The site on peroxiredoxin-5 from Glossina poses a problem of mixed chemistry. Its helices expose valines, an isoleucine, a proline and a tyrosine, interspersed with polar side chains and backbone groups. A binder has to cover the nonpolar surface while leaving those polar groups with hydrogen-bond partners. The candidate here is a 63-residue helical minibinder. Every structure and every effect on binding described below is a computed prediction, not a measurement.

Target sequence: MAKVGDRLPSMALFEDSLQNEINIRELTSNKKTIIFGVHGAFTPDCSKIHLPGFVVSANYLKSILNVHEIICISVNDPFVMSVWGEEHGAGGRIRMLADPSGDFVQVLDLAMNLPALGGLRSKRFSMIVGDTKVLKLNVEPDGTELGCSLAQNIVKSGIN

Starting binder: QKYFNMTLEELKEQLEKYPSFKEVMKLNKDFYRQILEDYKELSSDVSDEEYEEMKKLYDEILQ

Here is the predicted structure of the unmutated complex.
Amino acid sequence: MAKVGDRLPSMALFEDSLQNEINIRELTSNKKTIIFGVHGAFTPDCSKIHLPGFVVSANYLKSILNVHEIICISVNDPFVMSVWGEEHGAGGRIRMLADPSGDFVQVLDLAMNLPALGGLRSKRFSMIVGDTKVLKLNVEPDGTELGCSLAQNIVKSGIN
Amino acid sequence: QKYFNMTLEELKEQLEKYPSFKEVMKLNKDFYRQILEDYKELSSDVSDEEYEEMKKLYDEILQ
């Protein structure tokens, strides 16, 4: 299980296309970053609540928490993630990164099986990462609740 | 980034483009009230008039 103090793995995620590989350890080096995980692009609660909450508050969160990037991770392909982000106004606010194999969330023990969504998916979570190291981690207790992982709760738990 | 929060015109535009924004704001009233309060303090370029219009918009959404 990922925990406070752990470094993120050196693993590729995908942004916009199969050719645009982003190494998550490299991306978070020398930066303060918010990362949140969703069950899947275009799913109802992720689309109504989780992603929009981060999009609407993105500039506020970056300012008040001194964060450089906010990243949404989902077990989807990068084409789906790109279009989903576009539908919700993520451009310039939230980077939409795909974990198409689910390997990233699985290595962090943040995966769960959701057969109706096609199998392996991410639990709902949010985290603050500083220079590749996990500083805060909020994982929904059942993996699916809309609670501690929401945008409004990262400020309350973002002590330092 | 440019500004701590969306400008009034940006927020109006985004609320029209993305219906989920108003709904998520309604679900998290205390959080968005705090954003509004911090907006005035942290944004040095905001006129009193712009702030009052922003507050009116937030009040309409969050009532």

At the start, the binder's second helix lies across target I49, P52, G53, V55 and V56, and its third helix gathers around target Y60. Each step edits the parent sequence, meaning the best design so far, and is compared with it.

## Step 1: N5L

N5L is predicted to improve binding and enters the parent sequence. The asparagine, in the binder's N-terminal loop, has no lasting target contact, whereas leucine rests against target N59 and Y60. Binder Y3 also reaches target K62, the binder's F4 backbone hydrogen-bonds to target N59, and binder L42 meets target Y60. The gain may come from covering the tyrosine, from better seating of the whole loop, or both.

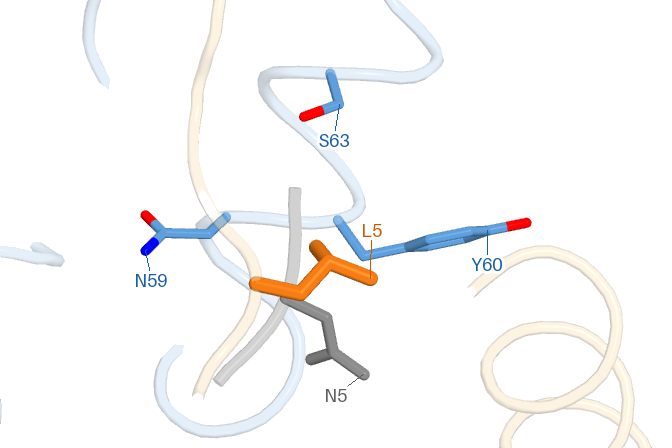
N5L beside target N59, Y60 and S63, with the old side chain in gray, the new one in orange and target residues in blue. Here and below, any dashes link polar atoms that lie close in one sampled model; a bond that most other predictions lack is treated as absent in the text.

## Step 2: N28F

N28F ranks lower and is not kept. Binder N28, in the loop between the second and third helices, lies against target Q152 and hydrogen-bonds to it. Phenylalanine touches target I49, L150 and Q152 but cannot make that bond. The added nonpolar contact apparently fails to replace the amide, even with new hydrogen bonds from binder S20 to target H88 and binder Y32 to target Q152.

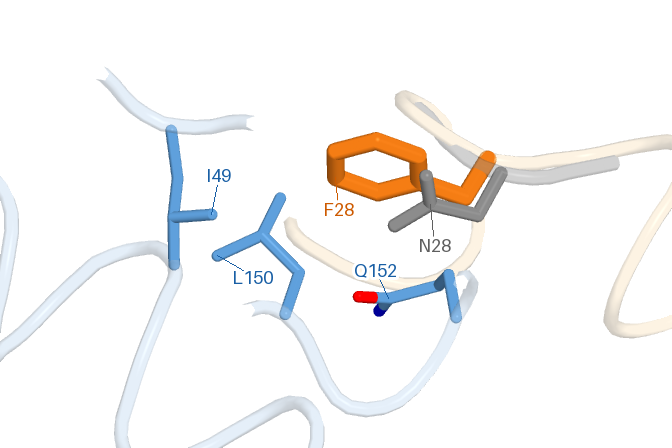
N28F with target I49, L150 and Q152.

## Step 3: F4W, N28H and L42M

Together, F4W, N28H and L42M score below the parent sequence. Binder W4 only grazes target N59 and Y60, without the backbone hydrogen bond that F4 makes. Binder H28 keeps the bond to target Q152, while M42, in the third helix, trades target Y60 and S63 for I64. A new salt bridge between binder E10 and target R93 does not rescue the design, and no single edit can be blamed.

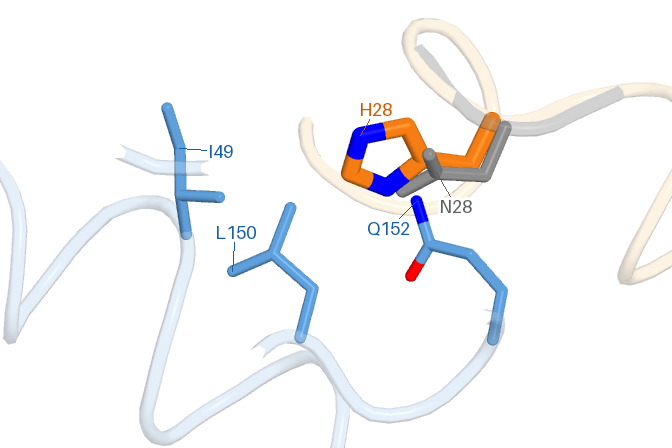
N28H with target I49, L150 and Q152.

## Step 4: L42K

The L42K variant is expected to be a weaker binder. Lysine lies against target I64 instead of Y60 and S63. The binder's N-terminal loop also loses the Y3 contact with target K62 and the F4 backbone bond to target N59. Methionine makes the same switch to I64, which suggests that branched leucine sits beside the tyrosine better than these long, flexible chains do.

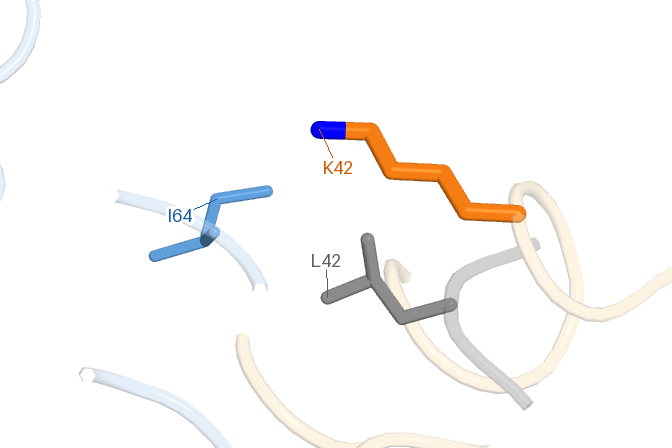
L42K near target I64, with the old binder laid onto the new pose.

## Step 5: Y3P, F21N and I35V

The combination of Y3P, F21N and I35V ranks higher, and all three edits carry forward. Binder Y3 contacts target N59 and K62 and bonds to S63 through its backbone; proline only brushes K62 and S63. In the second helix, binder F21 covers target V55, V56 and H88, whereas asparagine keeps V56 and hydrogen-bonds to the H88 backbone. Binder V35 stays on target Y60.

Elsewhere, binder Q14 gains a hydrogen bond to the target G89 backbone, binder S20 gains one to target H88, and binder Y32 moves its bond from the target G53 backbone to S57. Better polar pairing may explain the gain, but this step cannot apportion the credit.

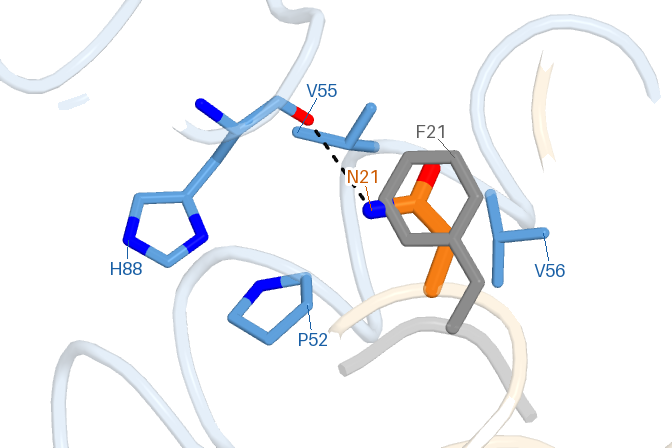
F21N with target P52, V55, V56 and H88.

## Step 6: N28F

On the new parent sequence, N28F is predicted to impair binding severely. The edit removes the amide that bonds to target Q152, and the binder can no longer be placed reliably, so there are no new contacts to interpret. Phenylalanine now ranks below asparagine in two backgrounds, pointing to a role for the amide.

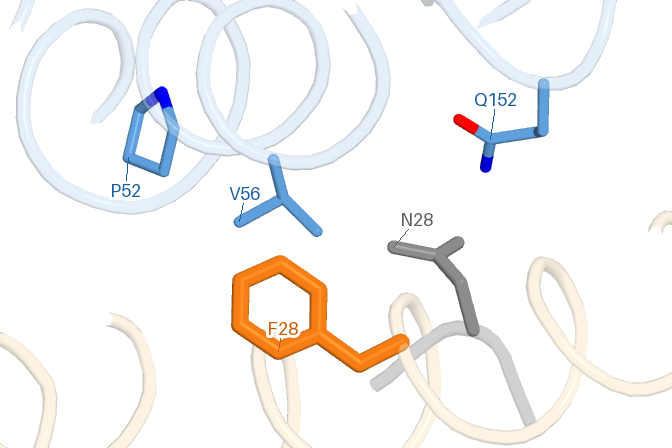
N28F with target P52, V56 and Q152.

## Step 7: Q14F

Q14F scores far below the parent sequence. From the binder's first helix, glutamine hydrogen-bonds to target R93 and the G89 backbone. Phenylalanine spreads over target V55, V56, G89 and R93 with no polar group to offer them. Binder F4 loses its bond to target N59 and binder L42 leaves target Y60, so the ring may also disturb how the binder sits.

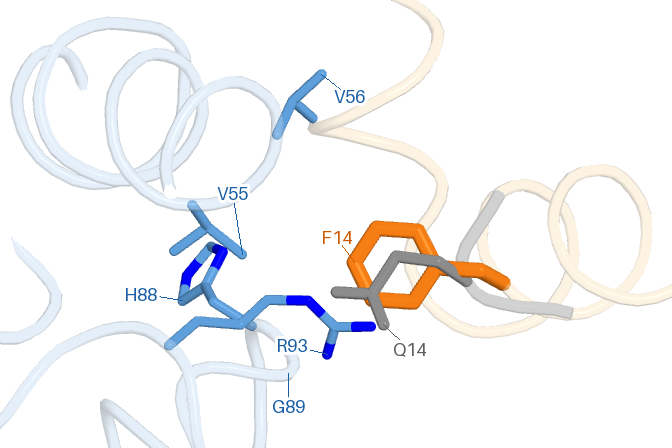
Q14F with target V55, V56, H88, G89 and R93.

## Step 8: Y32S

Y32S ranks about level with the parent sequence, which stays as it is. The tyrosine, in the binder's third helix, leans on target V56 and hydrogen-bonds to S57; serine holds neither contact. Binder F31 picks up target S57, which may compensate. A residue can look well engaged and still matter little to the prediction.

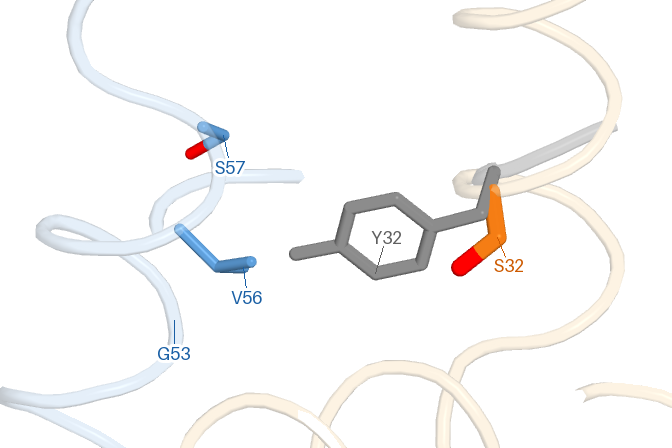
Y32S with target G53, V56 and S57.

## Step 9: F31I

F31I is expected to give a much weaker binder. The phenylalanine, also in the third helix, spans target Y60, Q152 and V155, bridging two target helices. With isoleucine, no trustworthy arrangement of the complex emerges. Both side chains are hydrophobic, so the reach and flat face of the ring are probably what count.

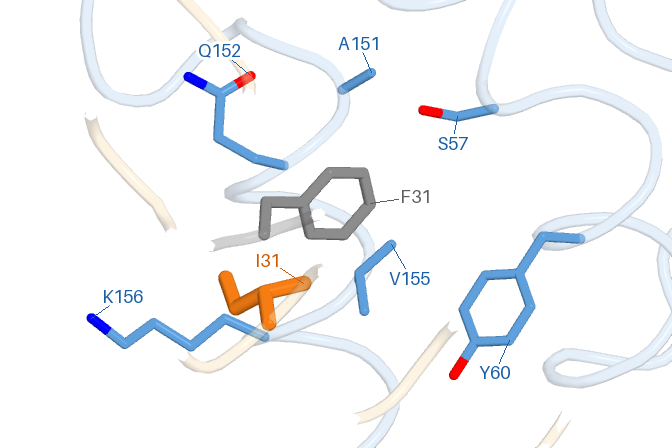
F31I with target S57, Y60, A151, Q152, V155 and K156.

## Step 10: Q14E, N28L and V35M

With Q14E, N28L and V35M, the design ranks far lower and its placement is uncertain. The edits put a charge on the partner of target G89 and R93, remove the amide facing target Q152, and lengthen a side chain on target Y60. Glutamate near arginine sounds favorable, but it cannot donate a hydrogen bond as glutamine can. Which edit does the damage is unresolved.

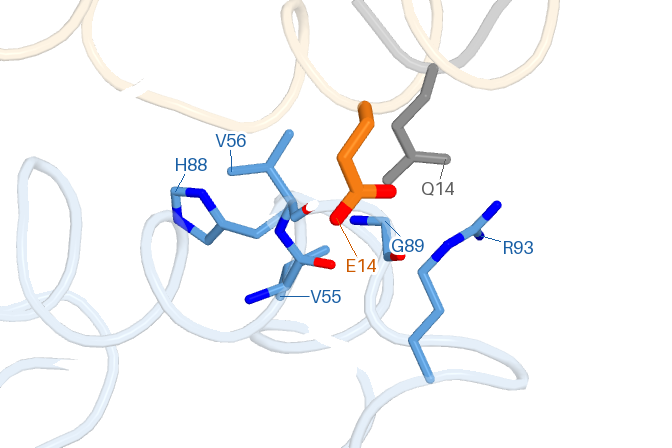
Q14E near target H88, G89 and R93, with the variant laid onto the earlier design's pose.

## Step 11: L5Y, Q14W and N28T

L5Y, Q14W and N28T together are predicted to impair binding greatly, again leaving no dependable structure. Large aromatics replace the leucine on target Y60 and the glutamine at target G89 and R93, while threonine shortens the polar reach toward target Q152. Crowding and lost hydrogen bonds are both plausible causes, and they cannot be separated here.

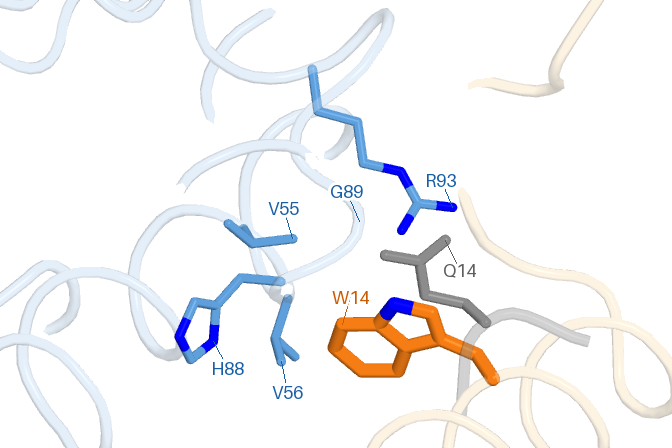
Q14W with target V55, V56, H88, G89 and R93.

## Step 12: L5T

L5T scores about the same as the parent sequence, so leucine stays. Threonine only skims target N59 and Y60, where leucine sits against Y60, and binder N28 adds contact with target Q152. In this background a large hydrophobe at binder position 5 seems unnecessary, so covering Y60 may not be the whole explanation for step 1.

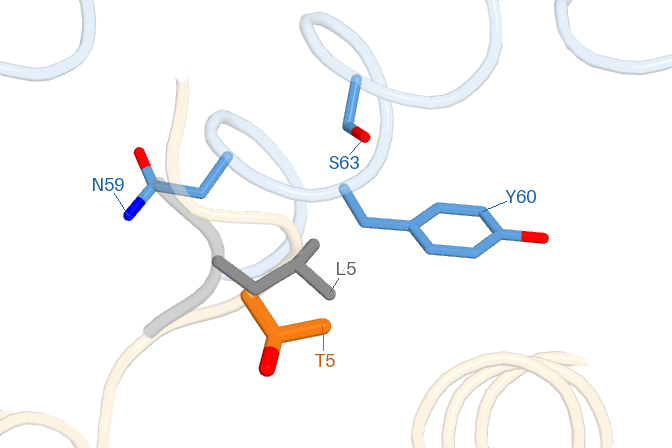
L5T with target N59, Y60 and S63.

## Step 13: N21E, V24S and N28L

The variant carrying N21E, V24S and N28L ranks lower, and the binder shifts on the target. Binder position 21 leaves target V56 and H88 for a faint touch on K48. Position 24 also moves to K48, giving up target I49, P52 and G53, while binder L28 settles on target P52 and V56, away from Q152. Losing a nonpolar anchor and two hydrogen bonds at once may be what lets the binder slide.

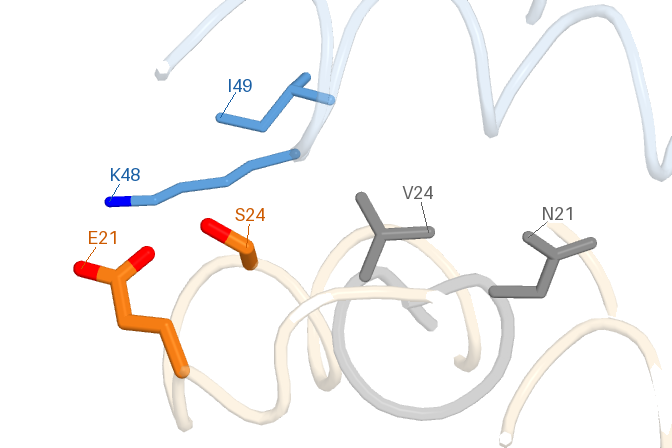
V24S and N21E near target K48 and I49, with the old binder laid onto the new pose.

## Step 14: N21Y

N21Y is expected to make a far weaker binder. Tyrosine keeps the contact with target V56 and the bond to the H88 backbone, and adds V55, so its own contacts do not explain the drop. Binder Q14, however, loses its bonds to target G89 and R93. The ring may be too bulky for this part of the interface.

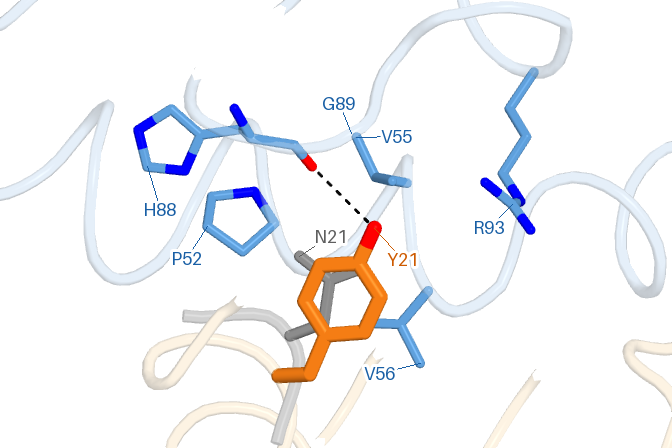
N21Y with target P52, V55, V56, H88, G89 and R93.

## Step 15: N21S

N21S scores above the parent sequence and is carried forward. Serine gives up the bond to the target H88 backbone and only lightly touches P52, V56 and H88. Meanwhile binder K2 meets target K62, the binder's P3 backbone bonds to target S63, and its F4 backbone swaps target N59 for the Y60 backbone. A small residue may let that loop seat better. Binder Q14 loses the same bonds as in step 14, so their loss alone is unlikely to explain that result.

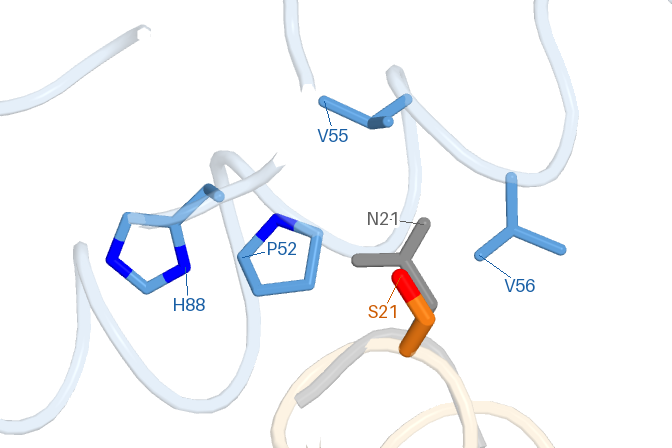
N21S with target P52, V55, V56 and H88.

## Step 16: N28T

N28T ranks far lower. Threonine loses the hydrogen bond to target Q152 and finds no stable partner. The binder shifts, and its K2, P3 and F4 lose contacts with target K62, S63 and Y60. Polarity alone seems insufficient at position 28; asparagine's reach, or the loop shape it permits, probably matters too.

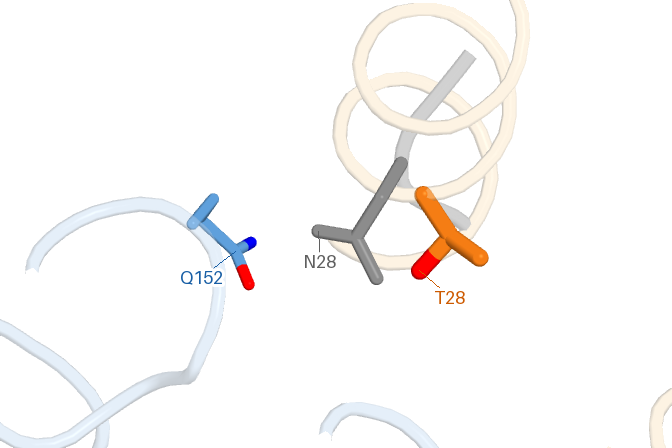
N28T with target Q152.

## Step 17: V35I

V35I, which restores the starting residue, leaves predicted binding essentially unchanged, and valine stays. Both side chains rest on target Y60. Nearby contacts reshuffle, with binder F31 gaining target S57 and A151 and binder L5 slipping off target Y60. This suggests that I35V contributes little to the gain in step 5.

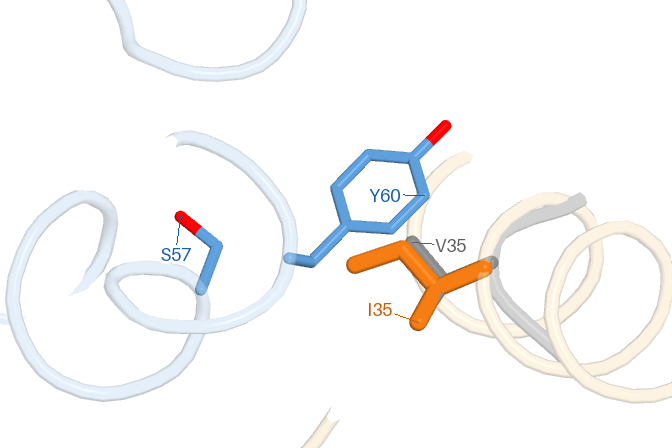
V35I with target S57 and Y60.

## Step 18: E10Y

E10Y scores far below the parent sequence and is dropped. The glutamate, in the binder's first helix, scarcely reaches target R93, whereas tyrosine lies against it. Yet the binder loses its K2 contact with target K62 and the backbone bonds from P3 and F4 to target S63 and Y60. The local gain appears to come at the expense of the N-terminal loop.

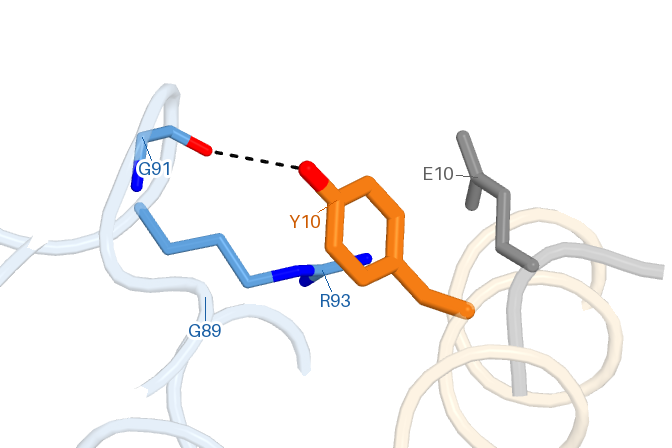
E10Y with target G89, G91 and R93.

## What this target wants

The best design comes from step 15. It carries Y3P, N5L, F21S and I35V, ranks far above the starting binder, and has a confidently predicted interface.

Final binder: QKPFLMTLEELKEQLEKYPSSKEVMKLNKDFYRQVLEDYKELSSDVSDEEYEEMKKLYDEILQ

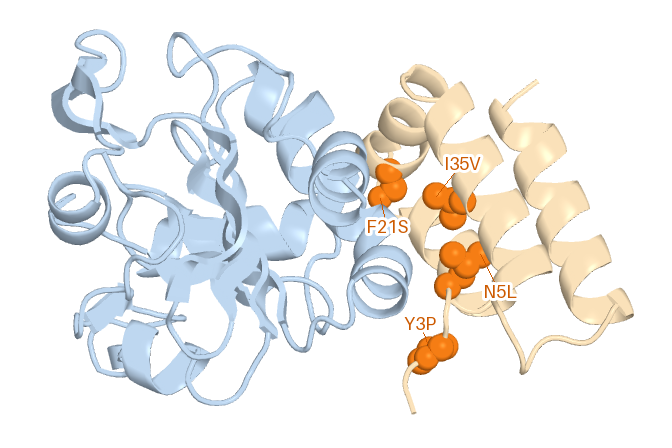
The final complex, with the target in pale blue, the binder in pale orange and side chains that differ from the start as orange spheres.

The predictions favor a binder that surrounds target Y60, here with F4, L5, F31, V35 and a hydrogen bond from D38. Binder position 31 prefers its aromatic ring to isoleucine, while 35 accepts valine or isoleucine, 5 tolerates threonine, and nearby 32 tolerates serine. Binder V24, M25 and L27 cover the nonpolar patch from target I49 to V56, and binder Y18 and S20 meet target H88, though none of these is tested alone.

Around that core, the predictions favor asparagine at binder position 28 facing target Q152, glutamine at 14 near the target H88 and G89 backbone, and a small, neutral side chain at 21. They also favor an N-terminal loop whose backbone bonds along target N59, Y60 and S63. The changes to avoid are aromatic rings at binder positions 10, 14, 21 and 28, threonine at 28 and lysine at 42. Several of these add local contact yet are predicted to weaken binding, often alongside lost hydrogen bonds elsewhere.